Interviewer: A tyrosine sits on a strand of our target, a DUF6318 domain-containing protein from Arthrobacter, among hydrophobic neighbours and charged loops. An antibody Fv is modelled against that face, with each chain numbered sequentially.

The target: MPKDASLKSQQGLEAFIPYWFETVSYAYETGDLEKIKSITSPECALCNAVFEDISSWTVEERWIVGGKLQVTKIEDRYVQTTSGGYAPYIFFSQEPLSYYSSGSLEGESDGIAEPTLWIPEVHYRAGAWHMVDLARPEGAKE

The starting Fv: VH: EVQLEQSGAELMKPGASVKISCKATGYSLTSSLIEWIKQRPGHSLEWIGEIFPKRGVLYYNEKVKGKVTFTADASSNTAYMQLSSLTSEDSAVYYCARRKDGYTYWGQGTTLTVSS VL: DIELTQSPATLSVTPGDSVSLSCRASQSVSYLLHWYQQKSHESPRLLIKYAKQLASGIPSRFSGSGSGTDFTLSINSVETEDFGVYFCQQRYSIPSTFGGGTKLDIK

Predicted starting complex, target first:
Amino acid sequence: MPKDASLKSQQGLEAFIPYWFETVSYAYETGDLEKIKSITSPECALCNAVFEDISSWTVEERWIVGGKLQVTKIEDRYVQTTSGGYAPYIFFSQEPLSYYSSGSLEGESDGIAEPTLWIPEVHYRAGAWHMVDLARPEGAKE
Amino acid sequence: EVQLEQSGAELMKPGASVKISCKATGYSLTSSLIEWIKQRPGHSLEWIGEIFPKRGVLYYNEKVKGKVTFTADASSNTAYMQLSSLTSEDSAVYYCARRKDGYTYWGQGTTLTVSS
Amino acid sequence: DIELTQSPATLSVTPGDSVSLSCRASQSVSYLLHWYQQKSHESPRLLIKYAKQLASGIPSRFSGSGSGTDFTLSINSVETEDFGVYFCQQRYSIPSTFGGGTKLDIK
């Protein structure tokens, strides 16, 4: 983890964001969720769905190739949300994913080739930043 | 079906304040960015700013900072823009728009006329 | 602020002509550039999203190209319903900005 990512400041928050996405990429690559879960709130529904996808697939002779996430832009004014966290505007891309079982390709996902806007909720708790929610502001129809 | 319905035309005196509403139907207001756009007669579109009600965060164009206030009311599914200290430069059509794949959904516009 | 320069300001054509409208950004906006059509006394209508993608319900005679700083909206075989003003918009940086518009007139 970058040294700056532990600071309770705008600089710290903006260092934490890329680190969080790099840590998700590590989880895709290795199936190891320990680190990413330690910096993510159990309240993050989208995060939990991603973690379950990884953990349910990456057992024994199954693995995931690709899915690397990269933050390409952060726009942030370091202003608190109504719940006391921070919500920087972020853009990230994701490489395509391939799901393998015993050497056979079983599934694919296109990833996110062109970065789109996402707005997280990020809180500083007990000396560290935590991802609490991740939302796409172009939301689903209801 | 998704719709954004804006409040009706306003005729105001200089120095007054006005509040324009934008009611969303067919989706929850809190799930999307709502953006506000100004268009003076014969001019291009000007981005005023936006609000993401889910987070309670907002951005204003620096050109309108101090003149404009955004709010949103989840219970009525309505976004609001208040303009204060009106001048003739505020005479324009004002649009609200839902951010979805660009601005797929626009309100019908609210005409504001500020006269002496 | 990212400035969008549209050219030409006005373009006079006959129905059936093919045209290209330019939008140039003062710095890269990647692919986060959208095109709108506005007719008199109407709200703008989305034509092209993300530089190249045709919006739902828009005729295939419309197309978009470009990325970074140089973008083009093309209309193949202009129809009488296409006359109006066309705007480009970037949503890469805050503040979001629009071009000055291109008026497409009947010749």

What kind of evidence do we have?

Designer: All structures and binding outcomes here are computed estimates, and none has been measured.

Interviewer: Heavy-chain Ser32 grazes target Pro137 and Glu138, while Phe52 rests on target Ile119 and Pro137. Is heavy-chain S32R+F52V likely to make the binder stickier?

Designer: No, likely far less sticky, with no reliable pose. Valine may leave that hydrophobic patch uncovered, or arginine may crowd the loop.

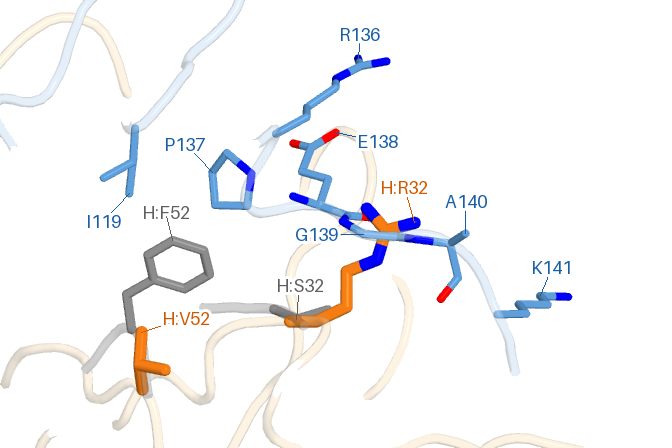
Heavy-chain S32R+F52V near target Ile119, Pro137 and Glu138, with old side chains gray, new ones orange and target residues blue. Only one of the repeated predictions is pictured each time, with dashes for its possible hydrogen bonds; the text counts only contacts that most of the models share.

Interviewer: Heavy-chain Glu50 lies against that target tyrosine, Tyr89, and hydrogen-bonds to it. Does the E50M variant lose affinity?

Designer: Yes, a large loss is predicted, and the pose becomes uncertain. Methionine can pack but makes a poor hydrogen-bond partner, suggesting the polar contact matters.

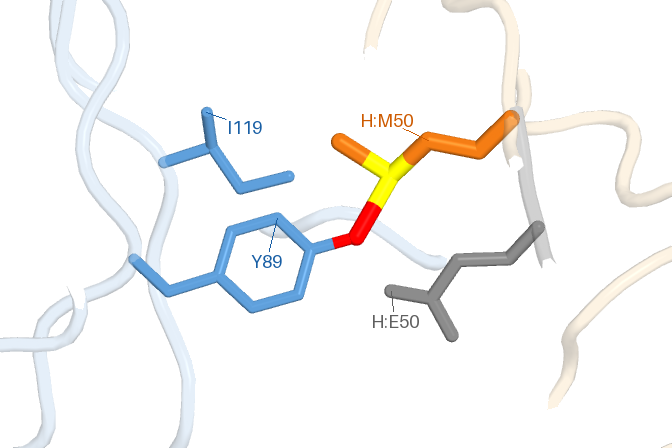
Heavy-chain E50M beside target Tyr89 and Ile119.

Interviewer: Heavy-chain Asp101 makes a backbone hydrogen bond with target Glu138, despite their like charges. Would heavy-chain F52K+D101K, also replacing the ring on Ile119, improve our hit?

Designer: No, a major predicted setback, without a dependable pose. Any relief of repulsion may be outweighed by putting lysine on a hydrophobic patch.

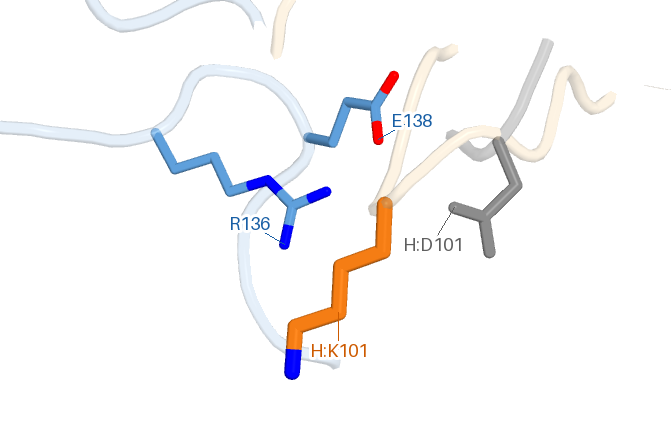
Heavy-chain D101K near target Arg136 and Glu138.

Interviewer: Heavy-chain Leu33 touches target Pro137; heavy-chain Tyr105 and light-chain Tyr31 make no lasting contact. Is heavy-chain L33F+D101K+Y105E with light-chain Y31N likely stickier?

Designer: No, likely much less sticky, and the model cannot place it confidently. Phenylalanine may be too bulky, though any of the four could be responsible.

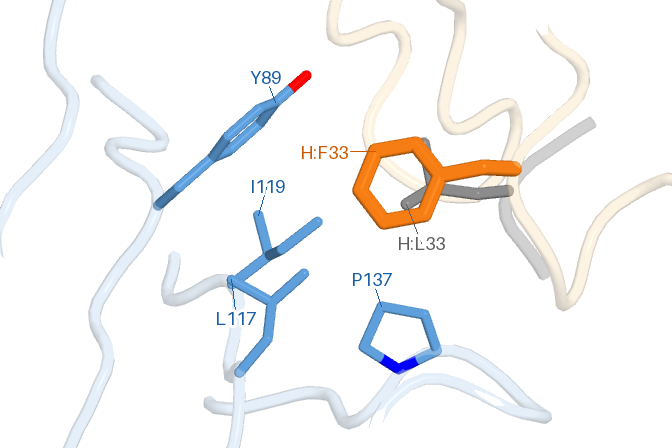
Heavy-chain L33F among target Tyr89, Leu117, Ile119 and Pro137.

Interviewer: Light-chain Leu32 meets target Phe91, while heavy-chain Tyr27 has no steady partner. Does heavy-chain Y27F+L33F+F52L with light-chain L32R lose affinity?

Designer: Yes, heavily in the prediction, with no clear pose. Reshaping both contacts to Pro137 while charging another hydrophobic contact plausibly spoils the fit.

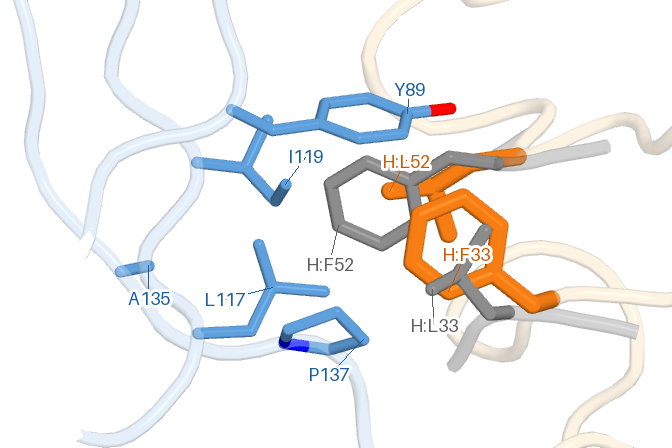
Heavy-chain L33F+F52L near target Tyr89, Ile119 and Pro137.

Interviewer: Heavy-chain Gly26 has no stable contact, Gly56 brushes target Thr82, and light-chain Tyr92 leans on target Lys73. Would heavy-chain G26L+G56R+D101Y with light-chain Y92L be an improvement?

Designer: No, a severe computed setback, and the placement is unreliable. Losing glycines may strain the loops, but nothing isolates the cause.

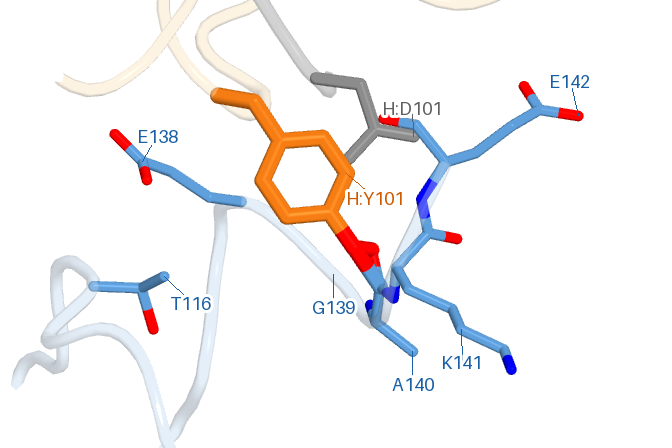
Heavy-chain D101Y near target Thr116, Glu138 and Lys141.

Interviewer: Heavy-chain Tyr59 covers target Arg77 and Tyr89; heavy-chain Arg99 touches target Leu117 and pairs with Glu138. Is heavy-chain Y27F+F52W+Y59R+R99K likely stickier?

Designer: No, likely far weaker, with no trustworthy pose. Tryptophan may overfill the Phe52 site, and the new arginine could repel Arg77. The starting design remains the running best.

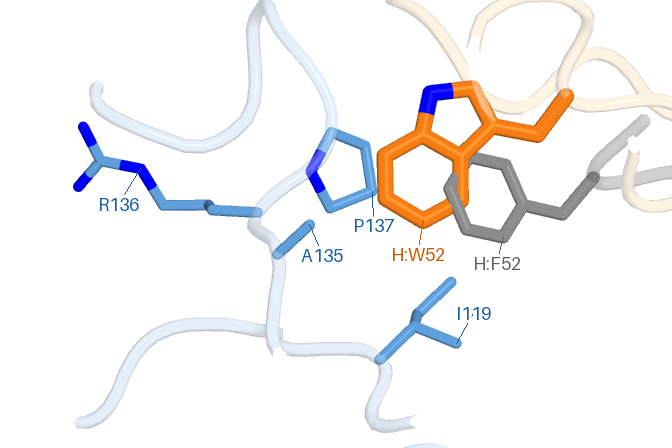
Heavy-chain F52W near target Ile119, Ala135 and Pro137.

Interviewer: Heavy-chain D101E with light-chain L32F lengthens the acid beside Glu138 and enlarges the side chain on Phe91. Does this variant lose affinity?

Designer: No, it gains predicted affinity and becomes the running best. Glu101 forms a salt bridge with target Arg136, touches Thr116 and hydrogen-bonds to Leu117's backbone. Light-chain Phe32 covers both Lys73 and Phe91. Longer reach and broader packing may both help, although heavy-chain Arg55 loses its salt bridge to target Glu121.

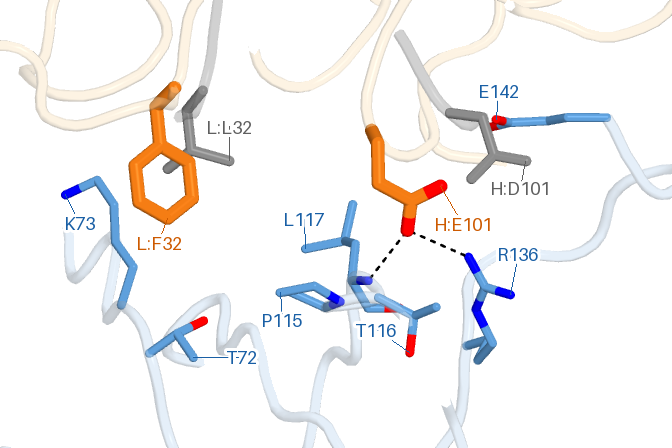
Heavy-chain D101E and light-chain L32F with target Lys73, Thr116, Leu117 and Arg136.

Interviewer: Heavy-chain Leu33 now touches Tyr89 and Pro137. Light-chain Tyr50 contacts target Pro115 and hydrogen-bonds to its backbone, while light-chain Lys49 and Ser56 lack steady partners. Would heavy-chain L33Y with light-chain K49L+Y50F+S56A improve our hit?

Designer: No, a large predicted setback. Tyr33 trades both contacts for Ile119, Phe50 lets go of Pro115, and heavy-chain Glu50 and Arg55 lose some packing. Added bulk and the missing hydroxyl are both suspects.

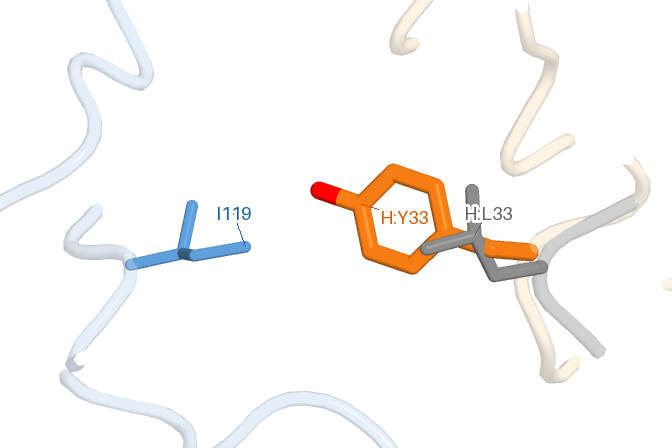
Heavy-chain L33Y beside target Ile119.

Interviewer: Heavy-chain Arg55 lies among target Thr81, Ala87 and Ile119 through Glu121, with several hydrogen bonds and a salt bridge to Asp133. Tyr59 rests on Arg77. Is heavy-chain R55K+Y59D likely stickier?

Designer: No, likely much less sticky. Lys55 retains only Ile119 and Asp133, and heavy-chain Val57 leaves Thr81, although Asp59 gains a salt bridge with Arg77. Charge pairing apparently cannot replace broad packing here.

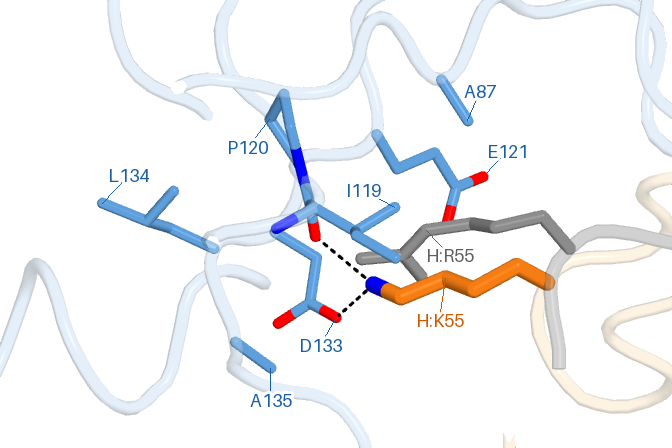
Heavy-chain R55K near target Ala87, Ile119, Glu121 and Asp133.

Interviewer: Does heavy-chain L33A alone, trimming the leucine on Tyr89 and Pro137, lose affinity?

Designer: Yes, the predicted loss is large. Alanine only skims Tyr89, and a new salt bridge from light-chain Arg91 to target Glu75 does not compensate. Leucine probably fills a space that alanine leaves open.

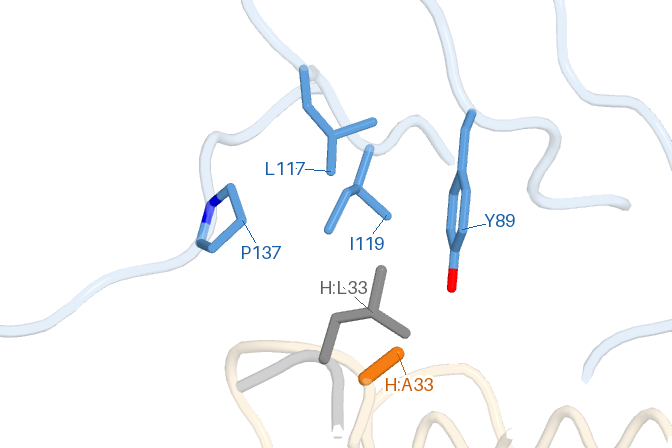
Heavy-chain L33A among target Tyr89, Leu117, Ile119 and Pro137.

Interviewer: Heavy-chain Thr104 has no consistent target contact. Would swapping the running best for the T104D variant improve our hit?

Designer: Yes, a predicted improvement, so it carries forward. Asp104 makes no steady contact either, but heavy-chain Ser31 gains a backbone hydrogen bond with target Gly139, and heavy-chain Lys100 meets Glu138. The effect seems indirect, perhaps through loop shape.

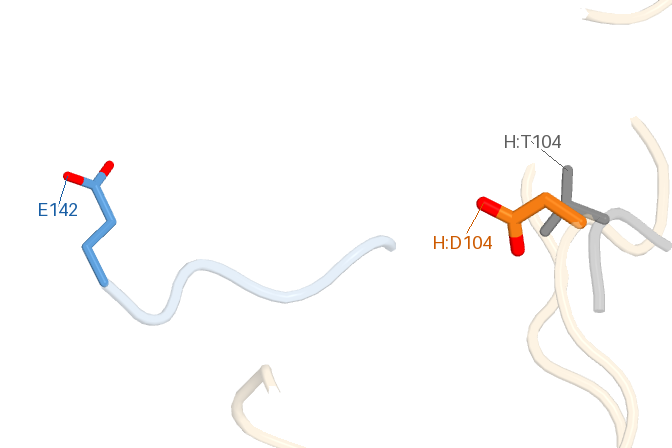
Heavy-chain T104D near target Glu142.

Interviewer: Heavy-chain Ser32 now sits against Glu138. Is S32G likely to make the binder stickier?

Designer: No, likely about unchanged, so serine stays. Glycine just brushes Pro137 through Gly139, suggesting serine's packing contributes little.

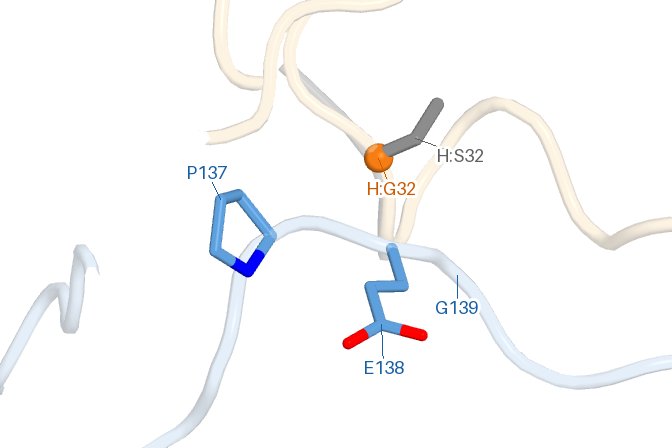
Heavy-chain S32G beside target Pro137, Glu138 and Gly139.

Interviewer: Light-chain Arg91 only grazes Lys73 and Glu75. Does R91H lose affinity?

Designer: No, predicted affinity is roughly preserved, and the running best stands. Histidine makes the same faint contacts, so this position probably carries little of the interface.

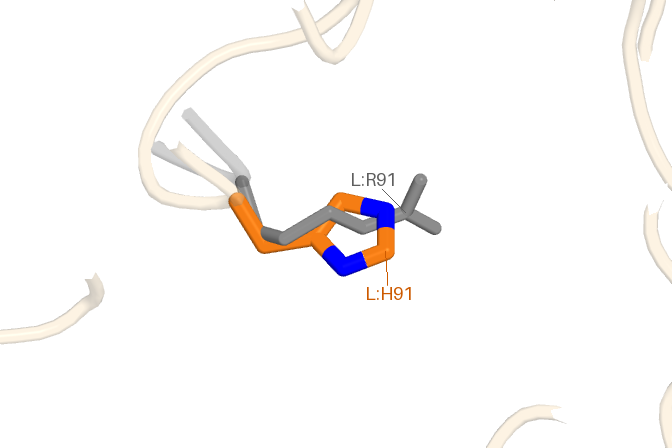
Heavy-chain partner's light-chain R91H, with no target residue close enough to draw.

Interviewer: Heavy-chain Val57 touches Thr81. Arg99 now pairs with Glu75 and touches Leu117, but sits near the like-charged Arg77. Would heavy-chain R55Y+V57L+R99G with light-chain R91G, also replacing the arginine on Asp133 and the one grazing Lys73, improve our hit?

Designer: Yes, a computed improvement and the new running best, in a shifted pose. Tyr55 keeps arginine's packing partners, adds Ala135 and hydrogen-bonds to Asp133. Leu57 moves onto Ala87 and Tyr89, while neither glycine holds a contact. Heavy-chain Leu33, Phe52 and Tyr59 gain target Ile119, Ala135 and Val79 respectively, though some polar links go, including Ser31's to Gly139. Wider packing and less repulsion may explain it, but no single substitution can claim credit.

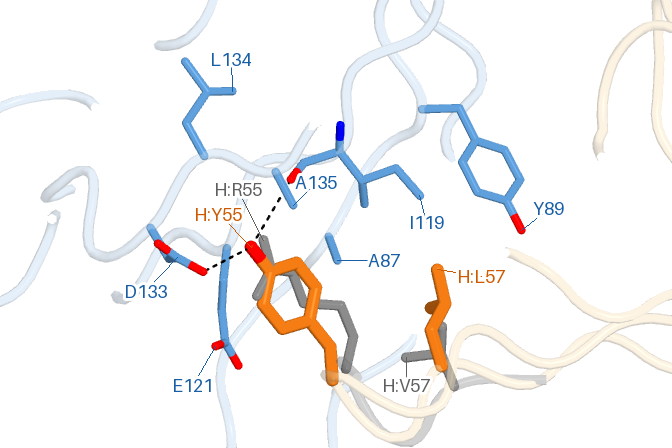
Heavy-chain R55Y+V57L with target Ala87, Tyr89, Ile119, Asp133 and Ala135.

Interviewer: Heavy-chain Leu33 and Glu50 both hold Tyr89, Arg98 lies against Glu138, and Asp104 brushes Gly139. Is heavy-chain L33V+E50F+R98T+D104S likely stickier?

Designer: No, likely far less sticky, with the pose in doubt. Shortening leucine and removing glutamate's hydrogen bond echo earlier losses, though the other substitutions may contribute.

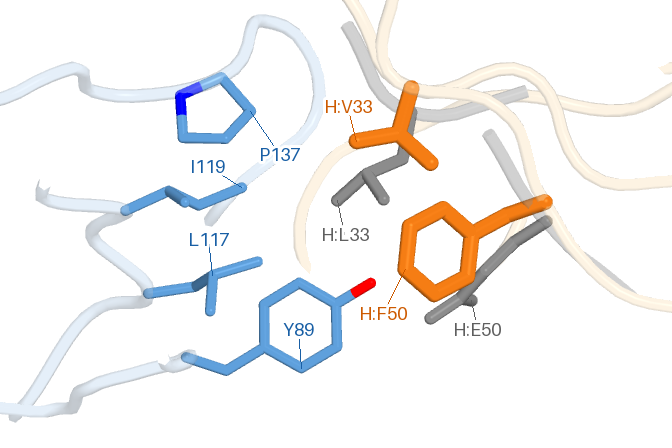
Heavy-chain L33V+E50F near target Tyr89, Ile119 and Pro137.

Interviewer: Heavy-chain Gly56 skims Thr81 and Thr82, Leu58 skims Val79, and light-chain Tyr92 touches Lys73 and makes a backbone hydrogen bond with it. Does heavy-chain E50R+G56W+L58S with light-chain Y92T lose affinity?

Designer: Yes, a steep loss is predicted, and no convincing pose emerges. Arginine cannot accept a hydrogen bond from Tyr89 as glutamate can, and tryptophan may strain the loop; their effects cannot be separated.

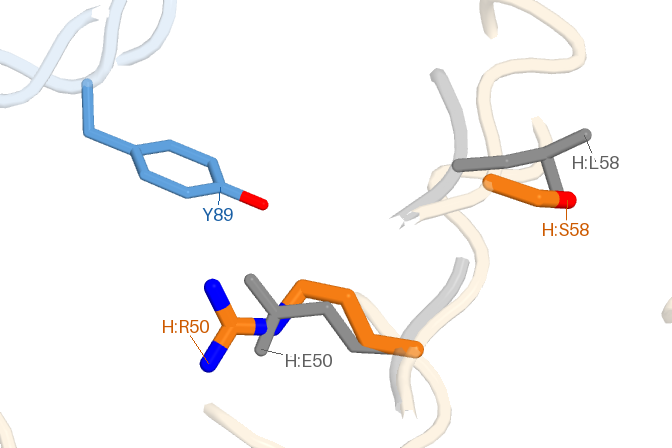
Heavy-chain E50R+L58S near target Tyr89.

Interviewer: Which design comes out best overall?

Designer: The one carrying heavy-chain R55Y+V57L+R99G+D101E+T104D and light-chain L32F+R91G. It is predicted to bind far better than the start, with a confidently modelled interface.

Its sequence: VH: EVQLEQSGAELMKPGASVKISCKATGYSLTSSLIEWIKQRPGHSLEWIGEIFPKYGLLYYNEKVKGKVTFTADASSNTAYMQLSSLTSEDSAVYYCARGKEGYDYWGQGTTLTVSS VL: DIELTQSPATLSVTPGDSVSLSCRASQSVSYFLHWYQQKSHESPRLLIKYAKQLASGIPSRFSGSGSGTDFTLSINSVETEDFGVYFCQQGYSIPSTFGGGTKLDIK

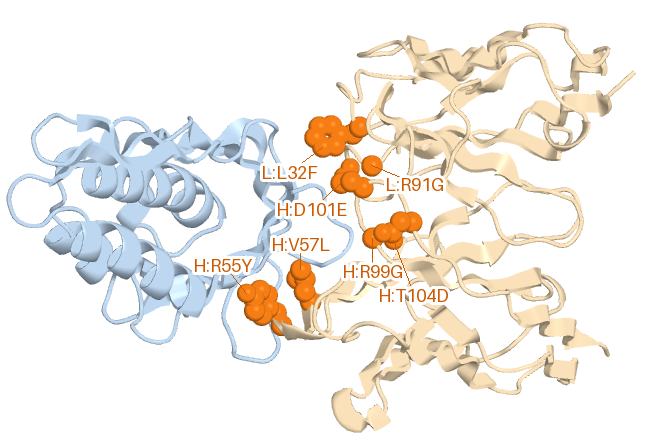
The whole final complex, with the target pale blue, the binder pale orange and side chains that differ from the start as orange spheres.

Interviewer: What does this target want from a binder?

Designer: The predictions favor close packing over target Tyr89, Ile119 and Pro137. On the heavy-chain side, that means a medium-sized hydrophobe, Leu33, and a hydrogen-bond acceptor, Glu50, both supported by single substitutions. Phe52, Leu57 and Tyr59 extend the cover, although their evidence comes from combined changes. Position 55 suits a large, flat side chain that also hydrogen-bonds, such as tyrosine or arginine.

Around that core, light-chain Phe32 and Tyr92 lay rings on target Lys73, and light-chain Ile94 meets Glu75 and Tyr89. Heavy-chain Lys54 and Lys100 pair with target Asp133 and Glu75. Heavy-chain Glu101 ends up against Phe91, so its earlier salt bridge appears dispensable, and Asp104 seems to help indirectly.

The predictions argue against shrinking heavy-chain Leu33 or removing Glu50's hydrogen bond. Less certainly, they disfavor aromatics at heavy-chain position 33, replacing Phe52, adding bulk at Gly56, and trading broad packing for a salt bridge.